A minibinder for a DUF5405 domain-containing protein

The binder covers a mostly helical face of a DUF5405 domain-containing protein, where hydrophobic side chains lie among arginines and glutamates. Two binder helices rest against this surface. All structures and effects on binding described here are computed predictions, not measurements.

Target sequence: MRVSINSSYSVLALESNEPGKPQKLALEKSGWQEIDGVREQVPVTMAVYDSRILLIRDLASDVIGQLVFRGQMNNVTSFVAETRRIAELAEFALLELAKSQAKNG

Starting binder and first lead: SKEIRKDADFDDANDLEIYLAVIDVVEKVMQPVFKKEASSSESIAEILQKLLRIMDEALLRYLESGDKSEEELEKILQEAIKQ

Modelled complex:
Amino acid sequence: MRVSINSSYSVLALESNEPGKPQKLALEKSGWQEIDGVREQVPVTMAVYDSRILLIRDLASDVIGQLVFRGQMNNVTSFVAETRRIAELAEFALLELAKSQAKNG
Amino acid sequence: SKEIRKDADFDDANDLEIYLAVIDVVEKVMQPVFKKEASSSESIAEILQKLLRIMDEALLRYLESGDKSEEELEKILQEAIKQ
């Protein structure tokens, strides 16, 4: 079960090994592969989490780090605003994921 | 072969609120630091990379603390800045 955070990131619920155990979550980022001269966009797993807040932290660090690296972020206000925005998008996606799992149960 | 990252015990109902609280306190605490750094030879990119590291460290320490008050978070952030 996969839910989009935005065009570049998604979250995936992984099957639990045992009933009643905390759900594991994968954070995925769009990457590119070139196969036989054709570029295609594929999801790449960044990490697997037991913790929603650590997933959100890693997502925000990746998003902000890329903006800084590309020279697209140049002040604290933008840093705070973009970090807040991506955290809120992630929360929305995690809520949608939880709703879809409840329908299956 | 996926890595599993585990967290300390904390209340899931407050996950986003905890992260947003860290962001709010970071904004308040880092204004003087950013004024000082802006007058130095460091690039904006270097300053923001430092802030990312400070925020990540502070979040982890805050999650592990038994004290979830805003005062504890401010203390943690100020200690991380001194590094």
């Amino acid at each position: 079960m996969r839910v989009s955070i935005n065009s570049s990131y998604s979250v995936l619920a992984l099957e639990s090994n045992e009933p009643g155990k905390p759900q594991k979550l994968a954070l995925e980022k769009s990457g590119w592969q070139e196969i036989d001269g054709v570029r295609e966009q594929v999801p790449v797993t960044m990490a697997v989490y037991d913790s929603r807040i650590l997933l959100i932290r890693d997502l925000a660090s990746d998003v902000i780090g890329q903006l800084v690296f590309r020279g697209q972020m140049n002040n604290v206000t933008s840093f705070v605003a973009e970090t807040r925005r991506i955290a809120e998008l992630a929360e929305f996606a995690l809520l949608e994921l939880a709703k879809s799992q409840a329908k299956n149960g | 072969s996926k890595e599993i990252r585990k967290d300390a015990d904390f209340d899931d109902a407050n996950d986003l609120e905890i992260y947003l609280a860290v962001i709010d306190v970071v904004e308040k605490v880092m204004q003087p630091v950013f004024k000082k750094e802006a007058s130095s030879s460091e690039s904006i990119a270097e300053i923001l990379q430092k802030l990312l590291r400070i925020m990540d460290e502070a979040l982890l320490r805050y999650l592990e603390s038994g004290d979830k008050s805003e005062e504890e978070l401010e203390k943690i952030l100020q200690e991380a800045i001194k590094q």

The first candidate changes tyrosine 19 to tryptophan and leucine 63 to alanine. Binder Tyr19, on the first helix, sits among target Ile53, Ile56, Arg57, Thr83 and Ala87, while Leu63, on the second, touches target Ile53. Predicted binding diminishes, and the starting design stays. The candidate cannot be placed reliably on the target. The larger ring may crowd its site, or alanine may leave target Ile53 exposed.

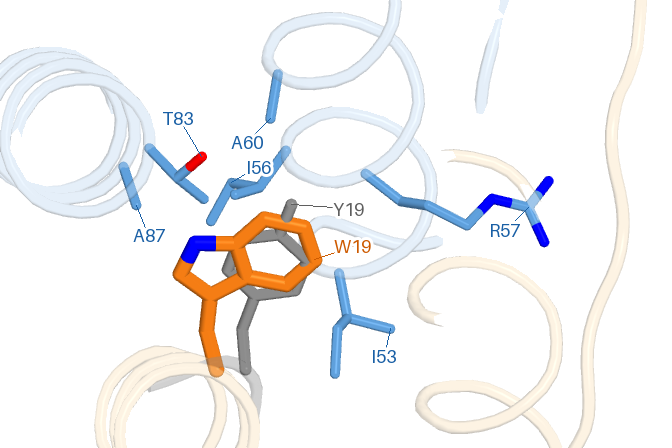
Tyrosine 19 to tryptophan near target Ile53, Ile56 and Thr83, with the old side chain gray, the new one orange and target residues blue. In every panel, a dashed line is a polar contact in that particular model; the discussion ignores those that don't recur across predictions.

The next candidate changes tyrosine 19 to phenylalanine, in that same site, and leucine 20, which lies against target Arg84, to phenylalanine. This pair greatly strengthens predicted binding and becomes the current lead. Binder Phe19 keeps the tyrosine's contacts, while Phe20 reaches target Ala87, Glu88 and Glu91. Binder Asp12 also gains a backbone hydrogen bond with target Arg52. Losing the hydroxyl may suit a largely nonpolar site, and the added ring may cover more surface, but the effects cannot be separated.

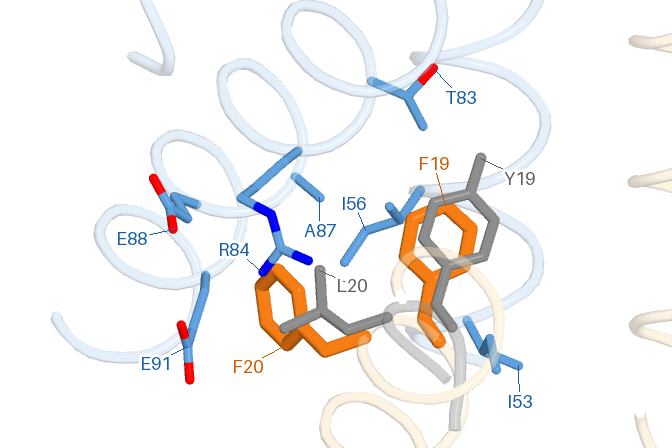
Tyrosine 19 and leucine 20 to phenylalanine, with target Ile56, Ala87, Glu88 and Glu91.

Isoleucine 4 to methionine comes with methionine 55 to valine. Binder Ile4 has no lasting target contact, and Met55 rests on target Phe79. After these changes, the binder is expected to show a large loss in affinity. No dependable bound arrangement emerges. Short, branched valine may fail to reach the target's ring.

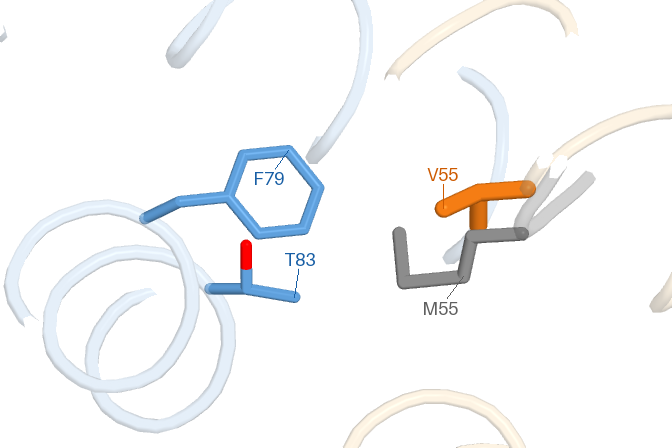
Methionine 55 to valine beside target Phe79 and Thr83.

Another candidate changes arginine 5, which has no stable partner on the target, to leucine, and glutamate 27, which touches target Val80, to glutamine. If we introduce both, modelled binding is much looser. Binder Leu5 grazes target Gln23, and Gln27 still meets target Val80. These contacts do not explain the loss.

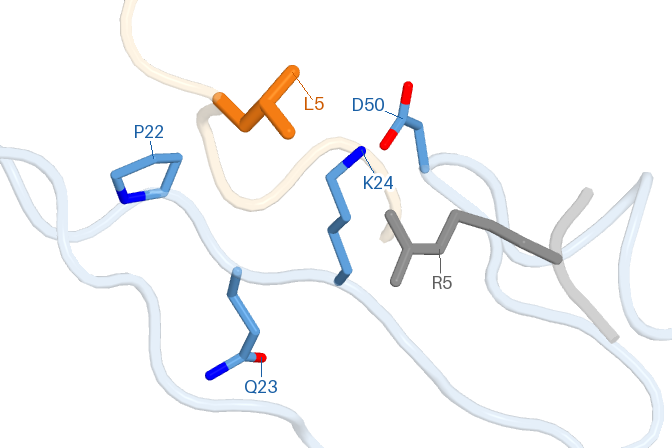
Arginine 5 to leucine near target Gln23 and Lys24, with the old binder overlaid on the new pose.

Methionine 30 to isoleucine and alanine 45 to phenylalanine alter residues that only brush target Val76 and Val68, respectively. Our model estimates that binding falls sharply. Binder Ile30 remains a marginal contact, while Phe45 presses against target Val68 and Phe69. Binder Phe34 loses target Asn75 and binder Leu52 loses target Ser61, although other contacts form. The bulky ring may shift how the helices sit.

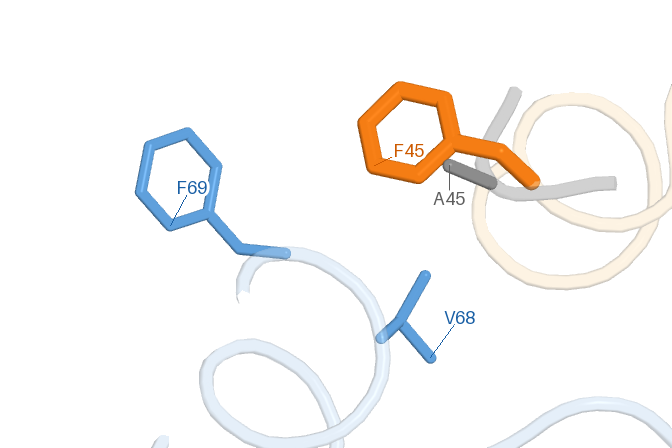
Alanine 45 to phenylalanine beside target Val68 and Phe69.

Alanine 45 to valine, at the same spot near target Val68, is paired with alanine 8 to aspartate, outside the interface. These changes leave predicted binding about as it is and are not kept. Binder Val45 now rests on target Val68, and Asp8 finds no partner. There seems to be room for a modest side chain at position 45, with no evident benefit.

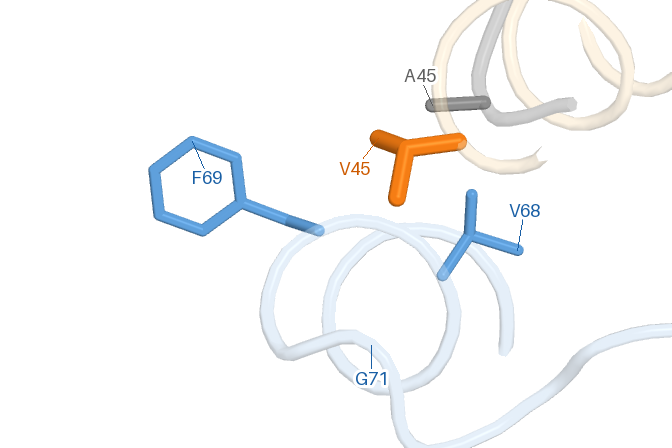
Alanine 45 to valine near target Val68, Phe69 and Gly71.

Next come phenylalanine 10 to tyrosine and aspartate 15 to proline. Binder Phe10 makes no regular contact, whereas Asp15 forms a salt bridge with target Arg52 and touches Ile53. The expected result is a loss in affinity relative to the current lead. Binder Tyr10 skims target Ser51 and Ile53. Pro15 meets target Arg52 and Ile53, but the salt bridge disappears, as does the backbone hydrogen bond from binder Asp12. Proline removes a complementary charge and, lacking an amide hydrogen, may also disturb the helix.

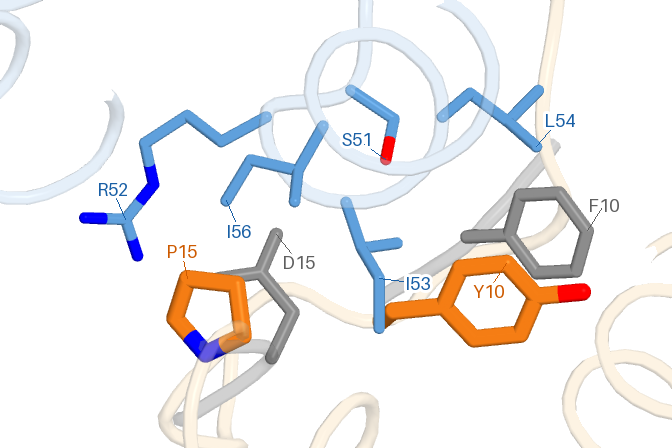
Aspartate 15 to proline and phenylalanine 10 to tyrosine near target Ser51, Arg52 and Ile53.

Leucine 16 to arginine accompanies methionine 55 to glutamine. Binder Leu16 touches target Arg52, Ile56 and Glu91, and Met55 touches target Phe79. With both introduced, modelled binding holds steady, and the current lead stays. Binder Arg16 reaches target Leu95 and forms a salt bridge with Glu91, but approaches the positive target Arg52, which loses its bonds to binder Asp12 and Asp15. These effects may cancel. Binder Gln55 still meets target Phe79, suggesting that reach matters more there than strict hydrophobicity.

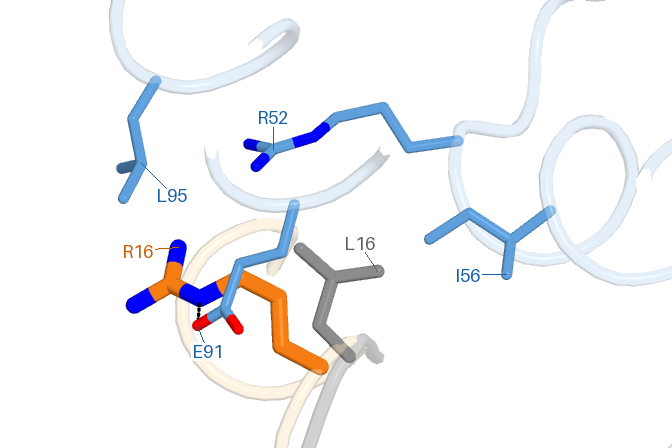
Leucine 16 to arginine among target Arg52, Glu91 and Leu95.

On the second helix, a candidate changes leucine 52 to glutamate and leucine 59 to valine. The former lies against target Ser61, Ile64 and Phe79, the latter against target Ile53 and Arg57. Our model estimates diminished binding. Binder Glu52 keeps its neighbors and hydrogen bonds to target Ser61, but Val59 no longer reaches target Ile53. Placing a charge beside nonpolar residues may be costly, as may the lost packing.

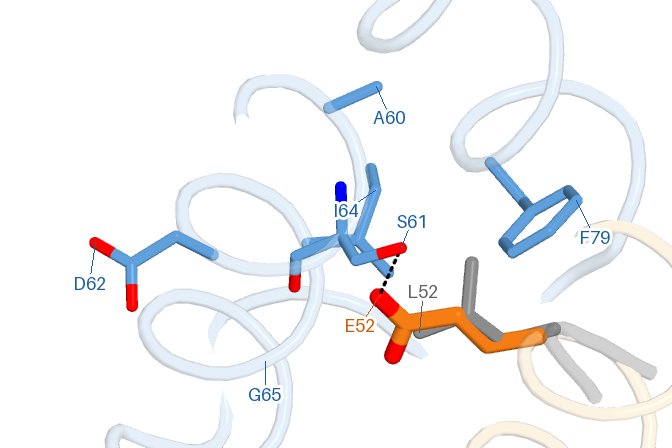
Leucine 52 to glutamate near target Ser61, Ile64 and Phe79.

Leucine 52 to alanine alters the same site, together with lysine 6 to asparagine, away from the interface. The pair leaves predicted binding essentially unchanged and is set aside. Binder Asn6 stays unengaged, Ala52 touches only target Phe79, and Asp56 loses its hydrogen bond to target Ser61. Leucine's full bulk appears dispensable here.

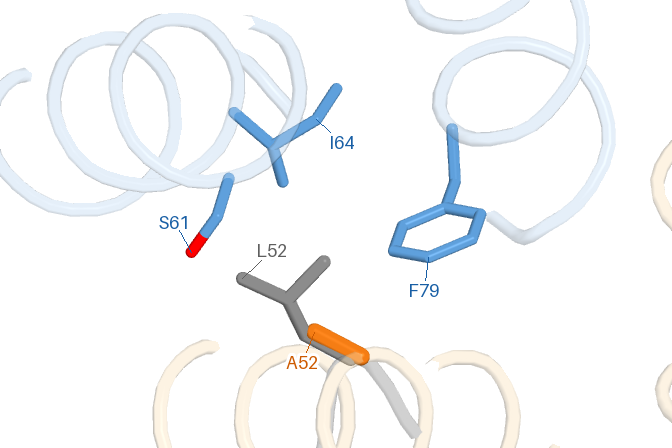
Leucine 52 to alanine with target Ser61, Ile64 and Phe79.

Aspartate 12 to tyrosine is combined with leucine 60 to arginine. Binder Asp12 shares a backbone hydrogen bond with target Arg52, and Leu60 leans on target Arg57. Afterward, computed affinity is far below that of the current lead. Binder Tyr12 touches target Arg52 without the hydrogen bond, and Arg60 sits close to target Arg57. Repulsion between these neighboring positive charges is a plausible cause, though the tyrosine may contribute.

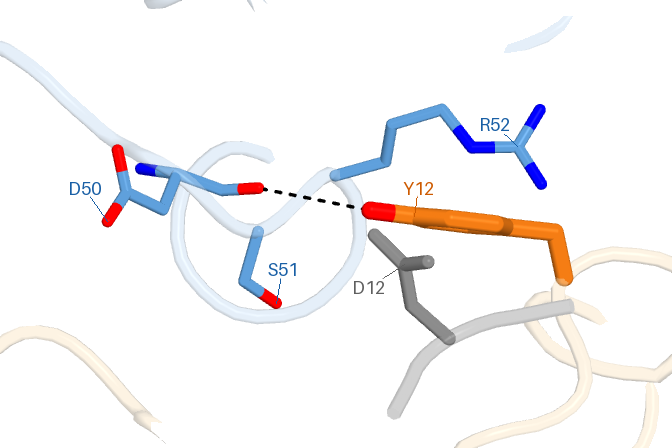
Aspartate 12 to tyrosine near target Asp50, Ser51 and Arg52.

The following candidate changes arginine 5 to lysine and isoleucine 23 to leucine. Binder Arg5 has no persistent contact, while Ile23 lies on target Thr83 and Arg84. If we introduce these, we see tighter predicted binding, and the candidate becomes the current lead. Binder Lys5 remains free and Leu23 has the same partners, so the contacts offer no explanation. Leucine's greater preference for helices may help.

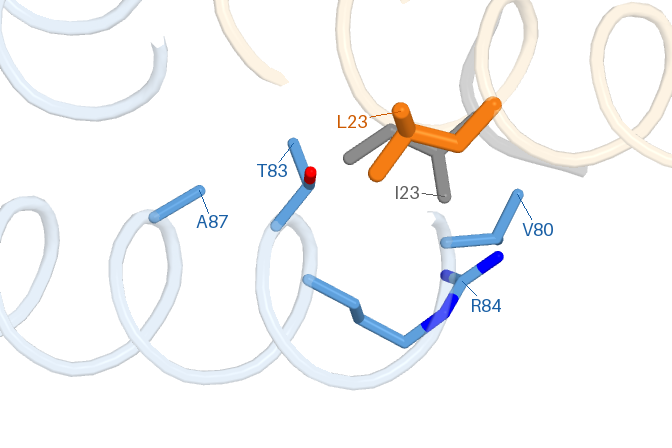
Isoleucine 23 to leucine beside target Val80, Thr83 and Arg84.

Lysine 6 to asparagine returns, now with glutamine 49 to tyrosine. Binder Lys6 is off the interface, and Gln49 touches target Val68. Our model estimates no real change in binding, so neither is kept. Binder Asn6 again has no partner, while Tyr49 retains target Val68 and hydrogen bonds to the backbone of target Phe69. That bond may merely replace one made with water.

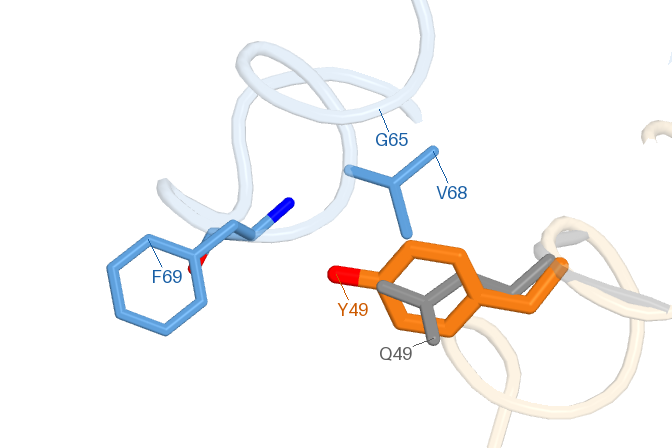
Glutamine 49 to tyrosine near target Gly65, Val68 and Phe69.

Lysine 2 to asparagine and glutamate 64 to methionine affect binder residues with no sustained target contact. These changes leave expected binding much the same, and the current lead stands. Neither new side chain engages the target, which probably accounts for the result.

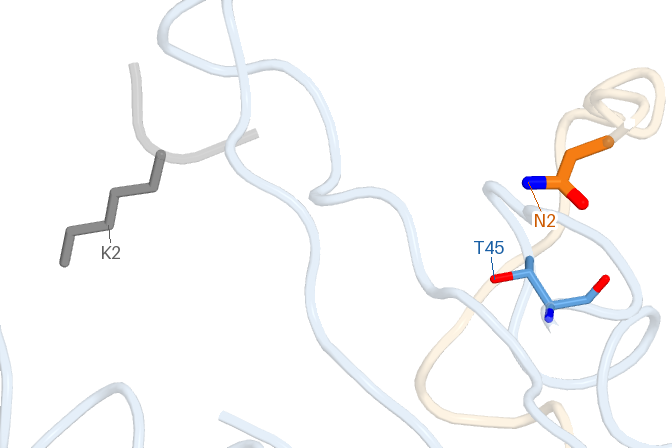
Lysine 2 to asparagine with target Thr45, the old binder overlaid on the new pose.

Aspartate 12 to valine is tried with leucine 52 to isoleucine. In the current lead, binder Asp12 holds target Arg52 through a salt bridge and a backbone hydrogen bond, and Leu52 meets target Ser61, Ile64 and Phe79. After these changes, the binder shows a predicted gain in affinity, and both are carried forward. Binder Val12 gives up the polar bonds but nestles against target Arg52, Leu94 and Leu95, while Ile52 keeps the leucine's partners. Binder Lys5 also reaches target Ala102. The added hydrophobic packing may outweigh the lost bonds, though neither change is tested alone.

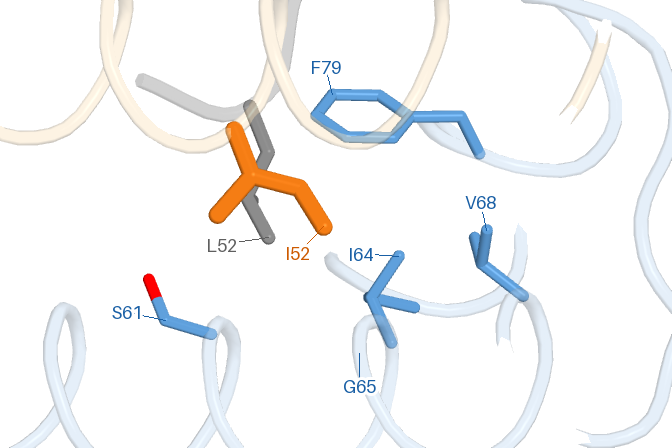
Leucine 52 to isoleucine among target Ser61, Ile64 and Phe79.

Aspartate 7 to tyrosine comes with leucine 16 to glycine. Binder Asp7 lacks a regular contact, whereas Leu16 now sits against target Ile56, Ala87 and Glu91. With both introduced, modelled binding is far looser. Binder Tyr7 finds no partner, and Gly16 only grazes target Glu91. Glycine probably leaves a gap and makes the helix less stable.

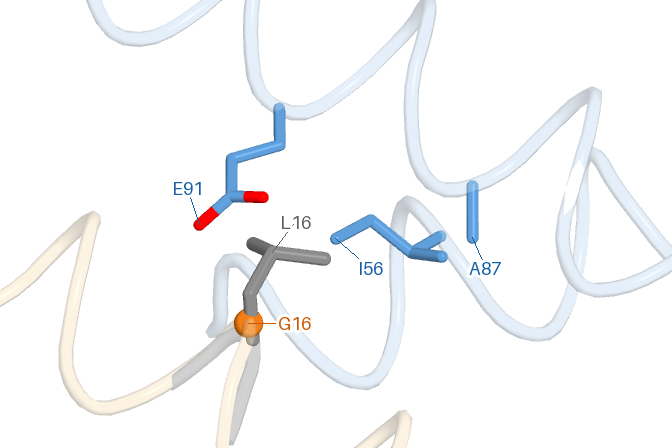
Leucine 16 to glycine near target Ile56, Ala87 and Glu91.

The best design overall carries arginine 5 to lysine, aspartate 12 to valine, tyrosine 19 to phenylalanine, leucine 20 to phenylalanine, isoleucine 23 to leucine and leucine 52 to isoleucine. It is predicted to bind far better than the start, with a confidently modelled interface.

Final sequence: SKEIKKDADFDVANDLEIFFAVLDVVEKVMQPVFKKEASSSESIAEILQKLIRIMDEALLRYLESGDKSEEELEKILQEAIKQ

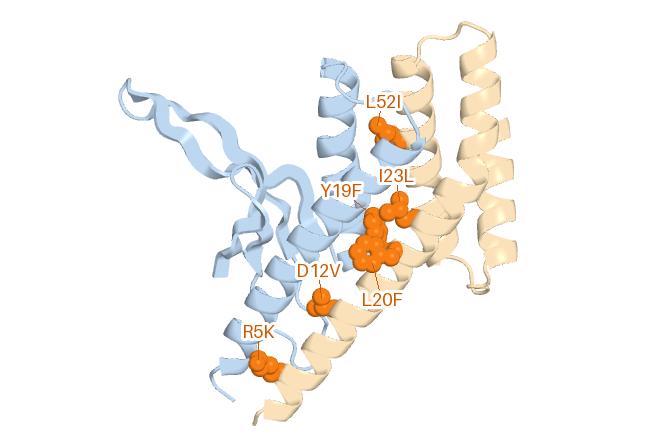
The final complex, with the target pale blue, the binder pale orange and side chains that differ from the start as orange spheres.

For this target, the predictions favor a hydrophobic stripe along the binder's first helix, although every change was assessed as part of a pair. The stripe has compact Val12 against target Leu94 and Leu95, a long side chain at position 16 against target Glu91, phenylalanines at 19 and 20 around target Ala87, and Leu23 over target Thr83 and Arg84. Beside it, binder Asp15 and Asp24 pair with target Arg52 and Arg84. On the second helix, the favored pattern is a nonpolar residue at 52, enough length at 55 to reach target Phe79, and leucine at 59 spanning target Ile53 and Arg57.

The predictions disfavor candidates with proline at binder position 15, glycine at 16, oversized rings at 12, 19 or 45, valine at 55 or 59, glutamate at 52, or a positive charge facing target Arg57. Leucine at 5 together with glutamine at 27 also fares poorly, and extra contacts around target Val68 and Phe69 bring no predicted gain.